Side-chain replacements in a minibinder against a two-component response regulator

The site on this two-component system response regulator posed a problem of mixed chemistry. A target helix exposed leucine, isoleucine, alanine and methionine among polar and charged neighbours, so a binder had to cover a greasy surface while finding partners for the polar groups it took out of water. All structures and binding effects described here were predicted by computation, and none was measured.

Target sequence: MIRVLLVDDQHLIRAGLRMLCDAQPDIEVVGEADNGREAVTLAARLLPDVVVMDLRMPGVDGITATGRILAERPATRVLVLTTFGDDDHLYPALSAGACGFLLKDAPPTELLDGIRRAAAGDSPFSPEVLHRLVQRAVRARAEPPRQVQGLTAREQDVLALVAEGLSNTEIAERLHIGVTTVKTHITSLMTKTDSPNRVRLALFARGA

Starting binder, 76 residues: PSELDKKMDKTMNELMKEYLERKDEFGKKPDFTLRVMMHEIKQILKEANGGGDYDEEEFMKYAKKYKKEFEKVVNQ

Computed backbone of the complex, before any changes:
């Protein structure tokens, strides 16, 4: 059972997400918030697996709320919903710890898959958002990869596959290990590289 | 009007207003918006019943009322 907190200041959008989630036997909406302050409060009390976060809200915005939620409970997954033209918010939201980004007008199947992948420790991105992030990483002219002391051979294998964009399940299959073991390695890698989320870990692996 | 009627009206009018004000997102798909409205009626009735199941006759009463009202909004 994936426990989800829905955060969006627009009632129709939030109710629509609730309706889509309620039709799913593996997803439970444990709370709703229409502002960032309420989102922080409910996340701390309800301990959701995934927070679906709108960025543009009056008062405490979604970037600030993401940072506060993850400061209190780093295990929480914050999946951001965004619109076209929100490029200026993508990097700040990643820096705050967002695990992935979907377009608000994505098909219902992509939205639900995004929630499931976020809960599994993956980093779901709408293709358009991912393309823009990759272009920014290329433009930033990545430094040569830093040598990170203390990586085991298995951690190095996992890091390389994270850089290739593989999911935890795909990494587990490639390396013939359990998905739980992959999650453990990724947590260790994020700590050792000071990466607040998997996307920042992937960028680290590529020298960004 | 009961407290339930007032809450129902407030919620349904808010959803219909957002439908009219949105140009490019979930709200400009009238079939989707209607489905959301029906789902919200059920949630409000469940809350009024202490979190239990809603009464189908009561649901149909509100559903028929707001389906008719939303059809007017769509056909403007």
């Amino acid at each position: 059972m994936i426990r989800v907190l829905l955060v969006d200041d627009q009632h129709l959008i939030r109710a629509g997400l609730r309706m889509l989630c309620d039709a799913q036997p593996d997803i439970e909406v444990v709370g709703e918030a229409d502002n960032g302050r309420e989102a922080v409060t409910l996340a701390a009390r309800l301990l959701p697996d995934v927070v679906v976060m709108d960025l543009r809200m009056p008062g405490v915005d979604g970037i600030t709320a993401t940072g506060r939620i993850l400061a209190e409970r780093p295990a929480t997954r914050v999946l951001v919903l965004t619109t076209f033209g929100d490029d200026d918010h993508l990097y700040p939201a990643l820096s705050a710890g967002a695990c992935g980004f979907l377009l608000k007008d994505a098909p219902p199947t992509e939205l639900l898959d995004g929630i499931r992948r976020a809960a599994a420790g993956d980093s779901p991105f709408s293709p358009e958002v991912l393309h823009r992030l990759v272009q920014r990483a290329v433009r930033a002219r990545a430094e040569p990869p830093r040598q990170v002391q203390g990586l085991t051979a298995r951690e190095q294998d996992v890091l390389a596959l994270v850089a290739e964009g593989l999911s935890n399940t795909e990494i587990a299959e490639r390396l013939h290990i359990g998905v739980t073991t992959v999650k453990t390695h990724i947590t260790s890698l994020m700590t050792k590289t000071d990466s607040p989320n998997r996307v920042r870990l992937a960028l680290f692996a590529r020298g960004a | 009007p009961s407290e339930l009627d007032k809450k129902m009206d407030k919620t349904m009018n808010e959803l219909m207003k957002e439908y009219l004000e949105r140009k490019d997102e979930f709200g400009k798909k009238p079939d989707f918006t209607l489905r959301v409205m029906m789902h919200e009626i059920k949630q409000i009735l469940k809350e009024a019943n202490g979190g239990g199941d809603y009464d189908e006759e009561e649901f149909m009463k509100y559903a028929k009322k707001y389906k008719k009202e939303f059809e007017k909004v769509v056909n403007q």

The starting binder met the target with two helices. On the first, E14, L15 and E18 gathered around target Q10, H11 and L12, R22 hydrogen-bonded to target Q10, and F26 lay against target I13 and K104. On the second, F32, T33, R35 and V36 together covered target L12, A15, G16 and M19, while H39 and E40 hydrogen-bonded to target D22 and H11, respectively. Each design made one replacement in the running best, initially this starting binder, and was compared with it.

E18H, in the first helix, was predicted to diminish binding greatly. The glutamate had rested against target Q10, H11 and L12 and hydrogen-bonded to the backbone of the latter two. With histidine, the binder could not be placed reliably. A carboxylate suits the exposed backbone NH groups at the start of a helix, and an imidazole ring probably could not take over that job.

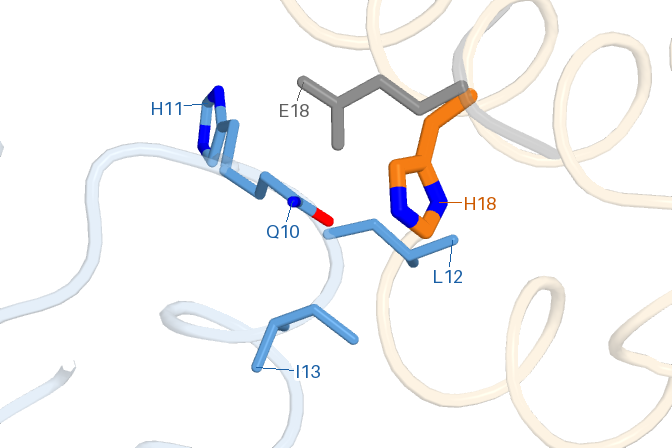
E18H laid onto the earlier design's pose, with the old side chain in gray, the new one in orange, and target Q10, H11, L12 and I13 in blue. Dashes in these pictures mark polar contacts in a single prediction; some don't hold up in repeat predictions, and the text doesn't count them.

With E40M, in the second helix, predicted affinity fell steeply. Binder E40 had hydrogen-bonded to target H11 and touched target A15, whereas the variant had no well-defined binding mode. Methionine could in principle cover an alanine, but it is a poor hydrogen-bond partner, so the loss likely arose at the histidine.

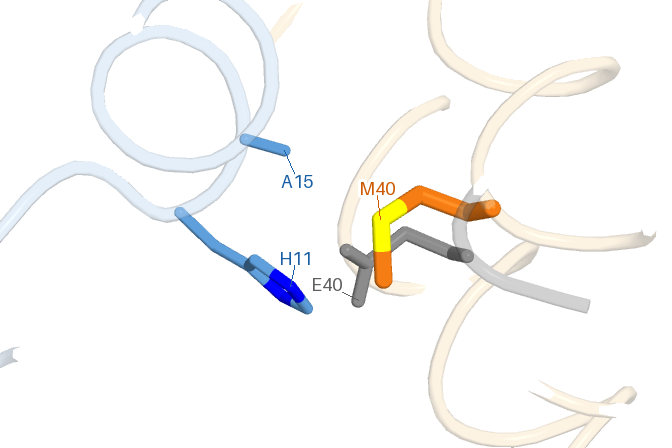
E40M beside target H11 and A15.

R22T, in the first helix, was predicted to be harmful. It removed the arginine that hydrogen-bonded to target Q10, and the modelled complex became uncertain. Threonine is short and branches next to the backbone, so it may have both fallen short of the target and sat poorly in the helix.

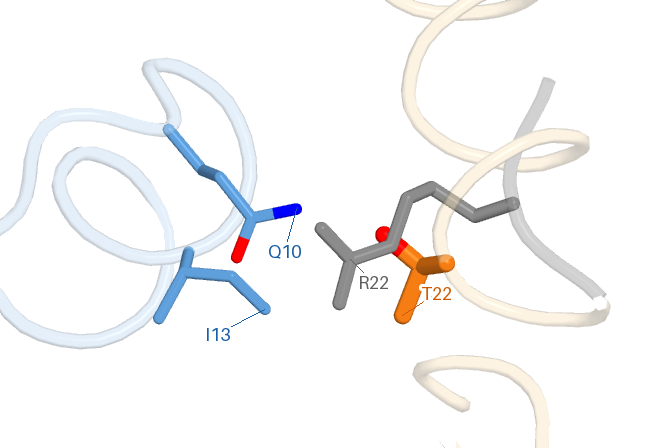
R22T with target Q10 and I13.

E14Y, also in the first helix, brought a large drop in predicted affinity. Binder E14 had leaned on target H11 and hydrogen-bonded to it, and no dependable arrangement emerged for the tyrosine design. A bulky, neutral ring was presumably a poor substitute for a carboxylate beside this closely surrounded histidine.

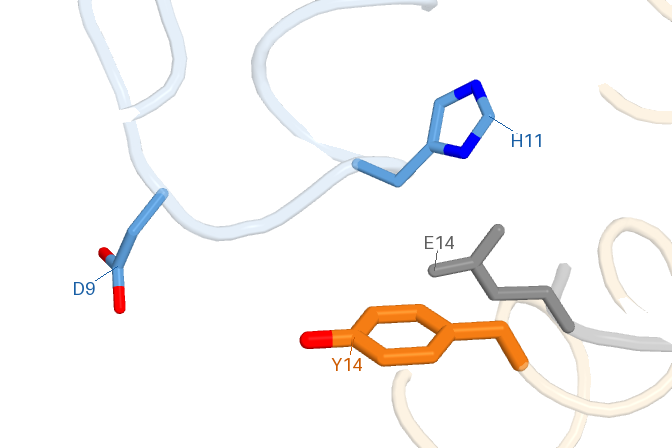
E14Y near target D9 and H11.

E14D was predicted to diminish binding. Aspartate kept the charge but shortened the side chain by one carbon, and the binder's placement was again unclear. Together with the tyrosine result, this suggested that the hydrogen bond to target H11 depended on glutamate's reach as well as its acidic group.

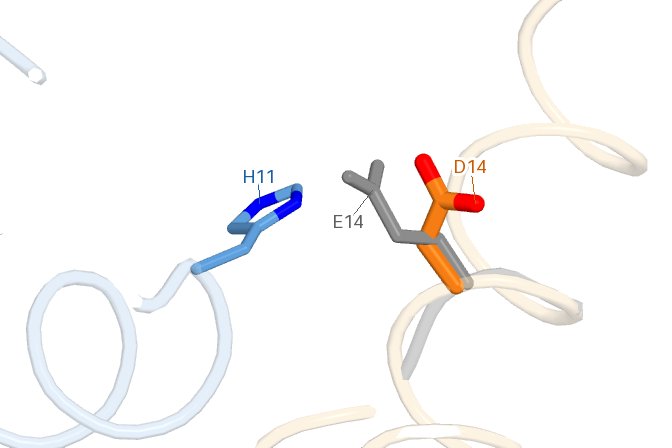
E14D next to target H11.

E18K was predicted to be very harmful. Lysine put a positively charged hydrogen-bond donor where glutamate had engaged the backbone of target H11 and L12, and no trustworthy complex resulted. Backbone NH groups are donors themselves, so lysine probably left them without a partner.

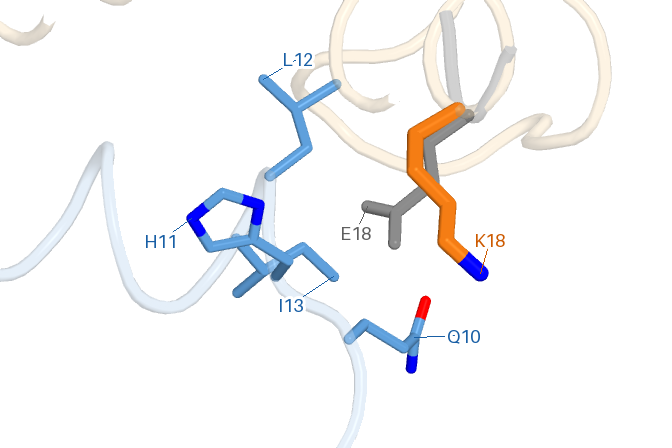
E18K with target Q10, H11, L12 and I13.

With R22L, predicted affinity rose, and this design became the running best. Leucine gave up the hydrogen bond to target Q10 and only grazed target Q10, L12 and I13, while binder F26 gained a contact with target D105. That hydrogen bond was evidently dispensable. Leucine favors helices and offers more nonpolar surface than threonine, which may explain why the two replacements fared differently at the edge of the greasy patch.

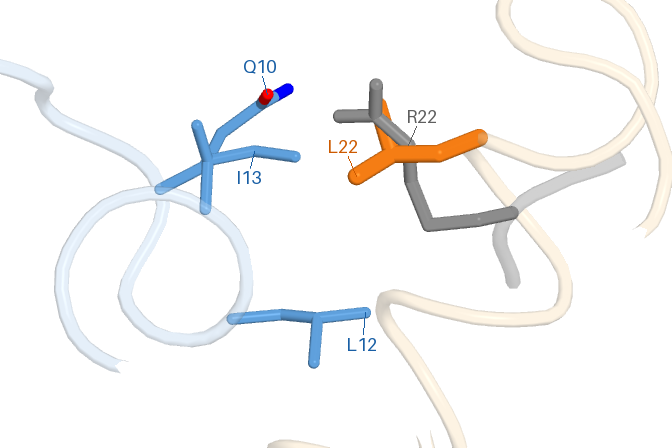
R22L beside target Q10, L12 and I13.

R35V, in the second helix, sharply lowered predicted affinity. The arginine had lain against target M19, and the valine design could not be positioned with confidence. Arginine's long hydrocarbon stem can cover a methionine, whereas valine was probably too short and less comfortable in a helix.

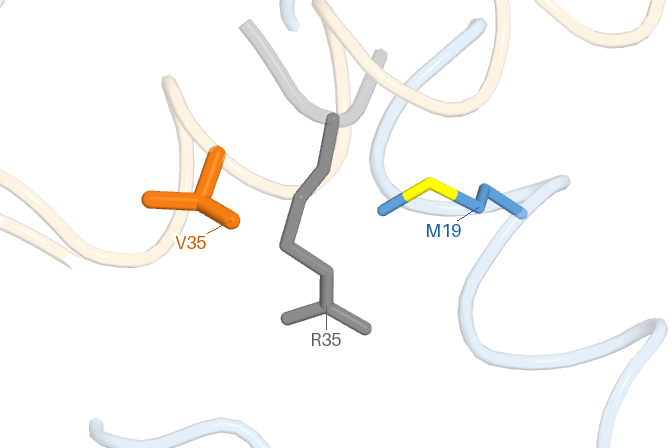
R35V laid onto the earlier design's pose, next to target M19.

Y19W, in the first helix, was predicted to boost binding and was carried forward with R22L. Both tyrosine and tryptophan made only glancing contact with target L12, so the contacts did not explain the gain.

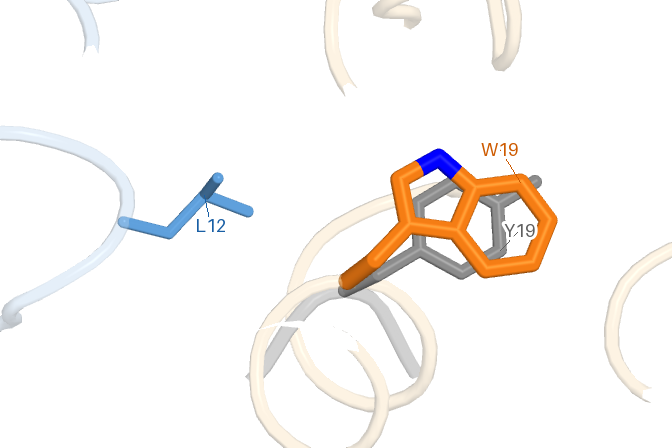
Y19W near target L12.

K28M, in the loop between the two helices, was predicted to be helpful and joined the running best. The lysine had made no lasting contact with the target, but methionine settled against target L12. A flexible, uncharged side chain plausibly extended the nonpolar cover that binder L15, T33 and V36 already gave that leucine.

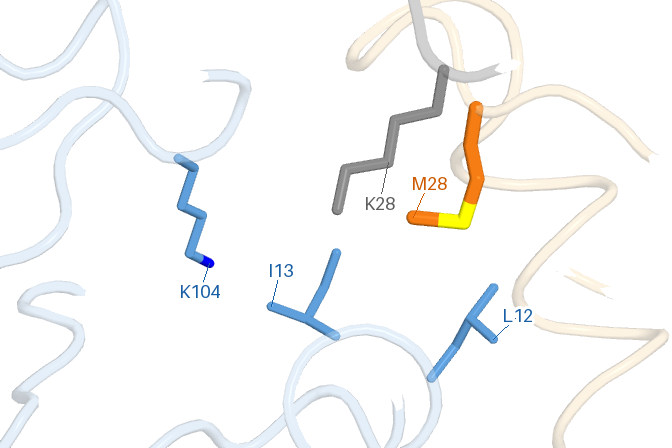
K28M with target L12, I13 and K104.

Q43R, in the second helix, left predicted affinity about level and was not kept. Glutamine had only brushed target R18 and D22. Arginine formed a salt bridge with target E32, but it also pressed against target R18, bringing two positive charges close together. The attraction and the repulsion may have cancelled.

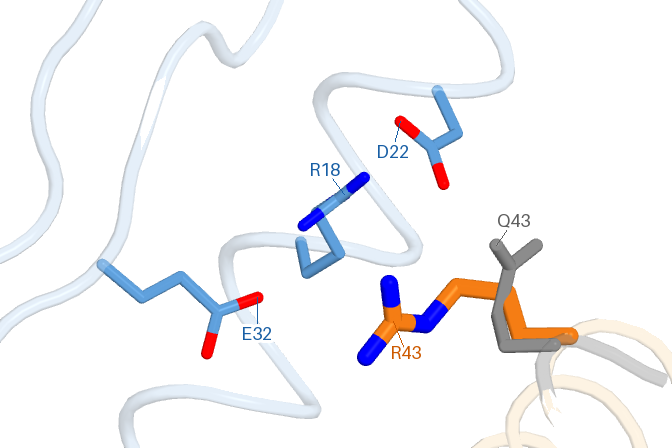
Q43R among target R18, D22 and E32.

Predicted affinity fell with R35M. Methionine lay against target M19 as arginine had, so the contacts alone did not account for the loss. Its length may have preserved packing that valine could not, while arginine's charged tip perhaps added something more, such as a favorable exposure to water at the rim of the interface.

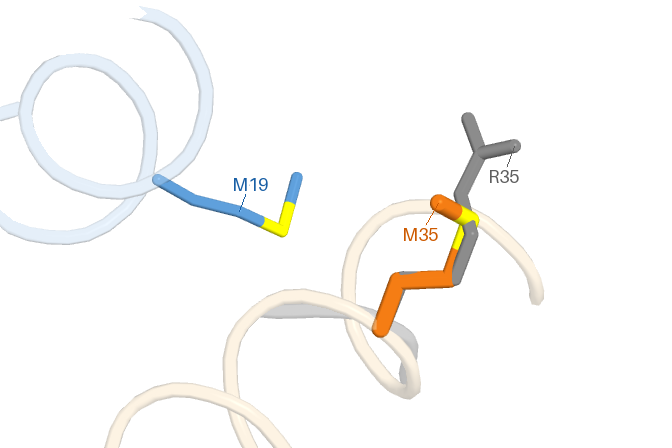
R35M beside target M19.

W19Y, which restored the starting residue, was predicted to be harmless but no improvement, so tryptophan stayed. In the running best, W19 now rested on target L12, which tyrosine scarcely reached, and with tyrosine binder L22 shifted its contact from target Q10 to L12. Tryptophan's earlier advantage therefore did not reappear. One possible reason was that binder M28, added in between, also covered target L12 and made the larger ring less important.

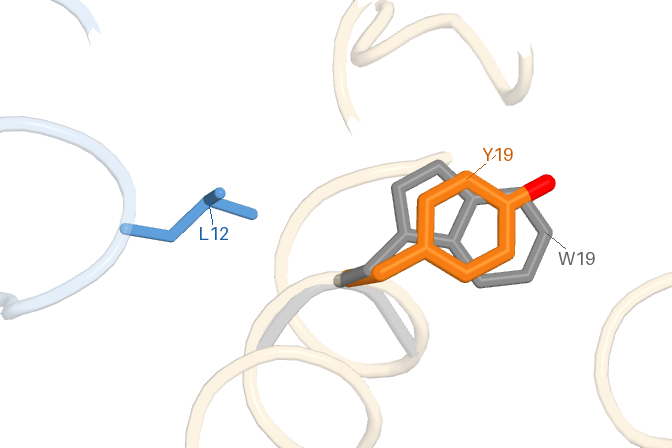
W19Y next to target L12.

F26D, at the end of the first helix, was predicted to be harmful. Phenylalanine had spread across target T83, K104 and D105 in the running best. Aspartate held no stable contact with the target, and binder L22 also lost touch with target Q10. No salt bridge to target K104 appeared, perhaps because aspartate was too short or was repelled by target D105.

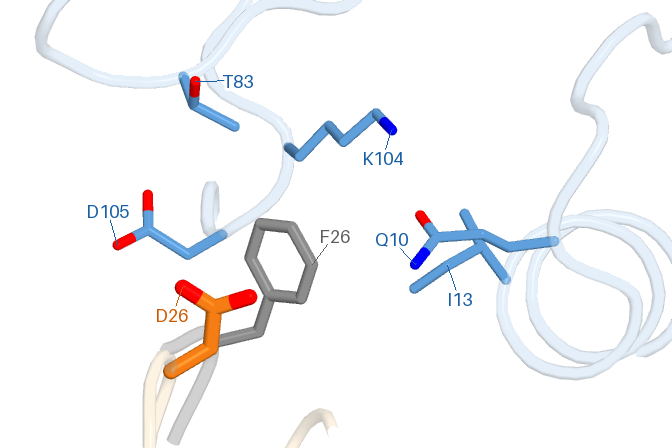
F26D with target Q10, I13, T83, K104 and D105.

E18I was predicted to diminish binding severely. Isoleucine's side chain could not hydrogen-bond to the backbone of target H11 and L12, and the binder no longer had a convincing position. A ring, a cation and a hydrocarbon had now all fared badly here, which pointed to a specific need for the carboxylate.

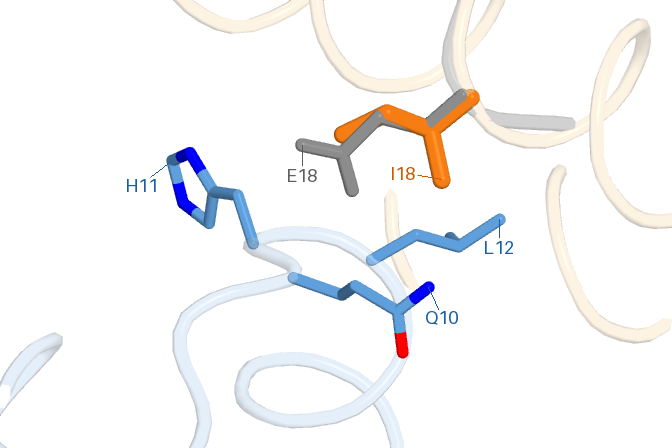
E18I laid onto the earlier design's pose, with target Q10, H11 and L12.

F26I raised predicted affinity and was carried forward. Isoleucine kept the contact with target K104 but let go of target T83 and D105, while binder L22 moved from target Q10 onto L12. Touching fewer residues was thus no handicap. Set beside the aspartate result, this suggested that the position suited a nonpolar group against the lysine's hydrocarbon stem, and that a compact one may have let binder L22 sit better.

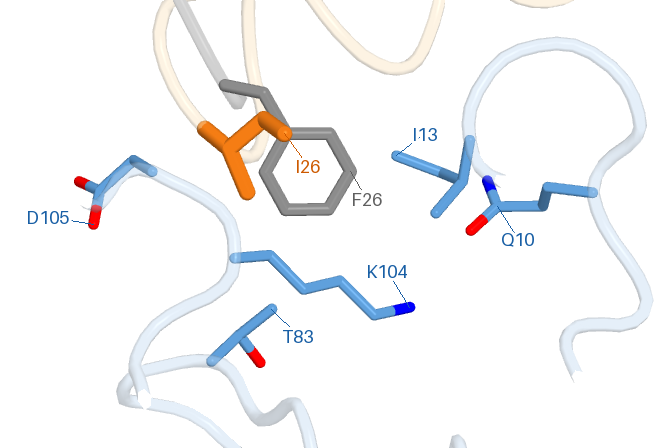
F26I with target Q10, I13, T83, K104 and D105.

H39R, in the second helix, was predicted to be roughly neutral, and the running best kept its histidine. Arginine preserved the contact with target M19 and exchanged the hydrogen bond to target D22 for a salt bridge. Binder E25 and I26 picked up target T83 and D105, respectively, while binder V36 lost target G16. An exposed salt bridge competes with water, so it may have been worth little more than the bond it replaced.

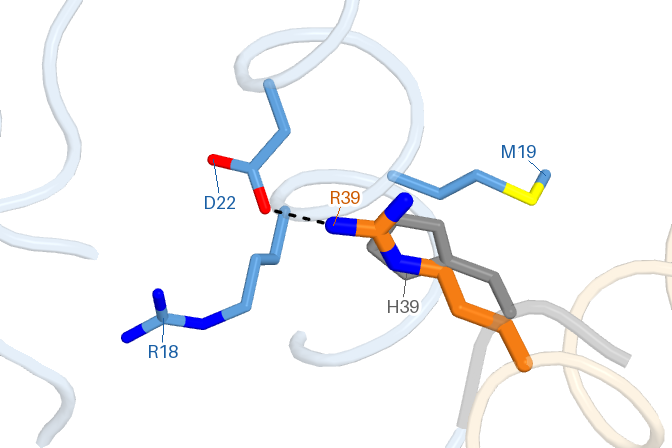
H39R beside target R18, M19 and D22.

The best design overall carried Y19W/R22L/F26I/K28M. Its predicted binding was far better than that of the starting binder, and its interface was modelled with confidence.

Final sequence: PSELDKKMDKTMNELMKEWLELKDEIGMKPDFTLRVMMHEIKQILKEANGGGDYDEEEFMKYAKKYKKEFEKVVNQ

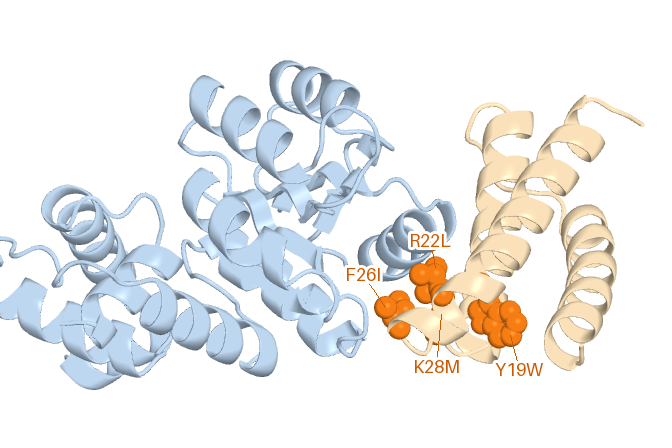
The whole final complex, with the target in pale blue, the binder in pale orange, and the side chains that differ from the start as orange spheres.

Taken together, the predictions favored three binder glutamates around target H11: E18 for the backbone of target H11 and L12, and E14 and E40 as further hydrogen-bond partners for the histidine. Every replacement tried at these positions lowered predicted affinity, even aspartate at position 14. Beside this polar anchor, the preferred design covered target L12 with binder L15, L22, M28, T33 and V36, and continued along the target helix to M19 with binder F32, R35, V36 and H39.

At the edges, the predictions favored nonpolar side chains at binder positions 22, 26 and 28, namely leucine, isoleucine and methionine, and a long arginine at 35. Position 39 accepted histidine or arginine opposite target D22, position 19 accepted tyrosine or tryptophan once binder M28 was present, and arginine at 43 brought no net gain. The choices to avoid, by these predictions, were threonine at 22, aspartate at 26, valine or methionine at 35, and above all the loss of any of the three glutamates.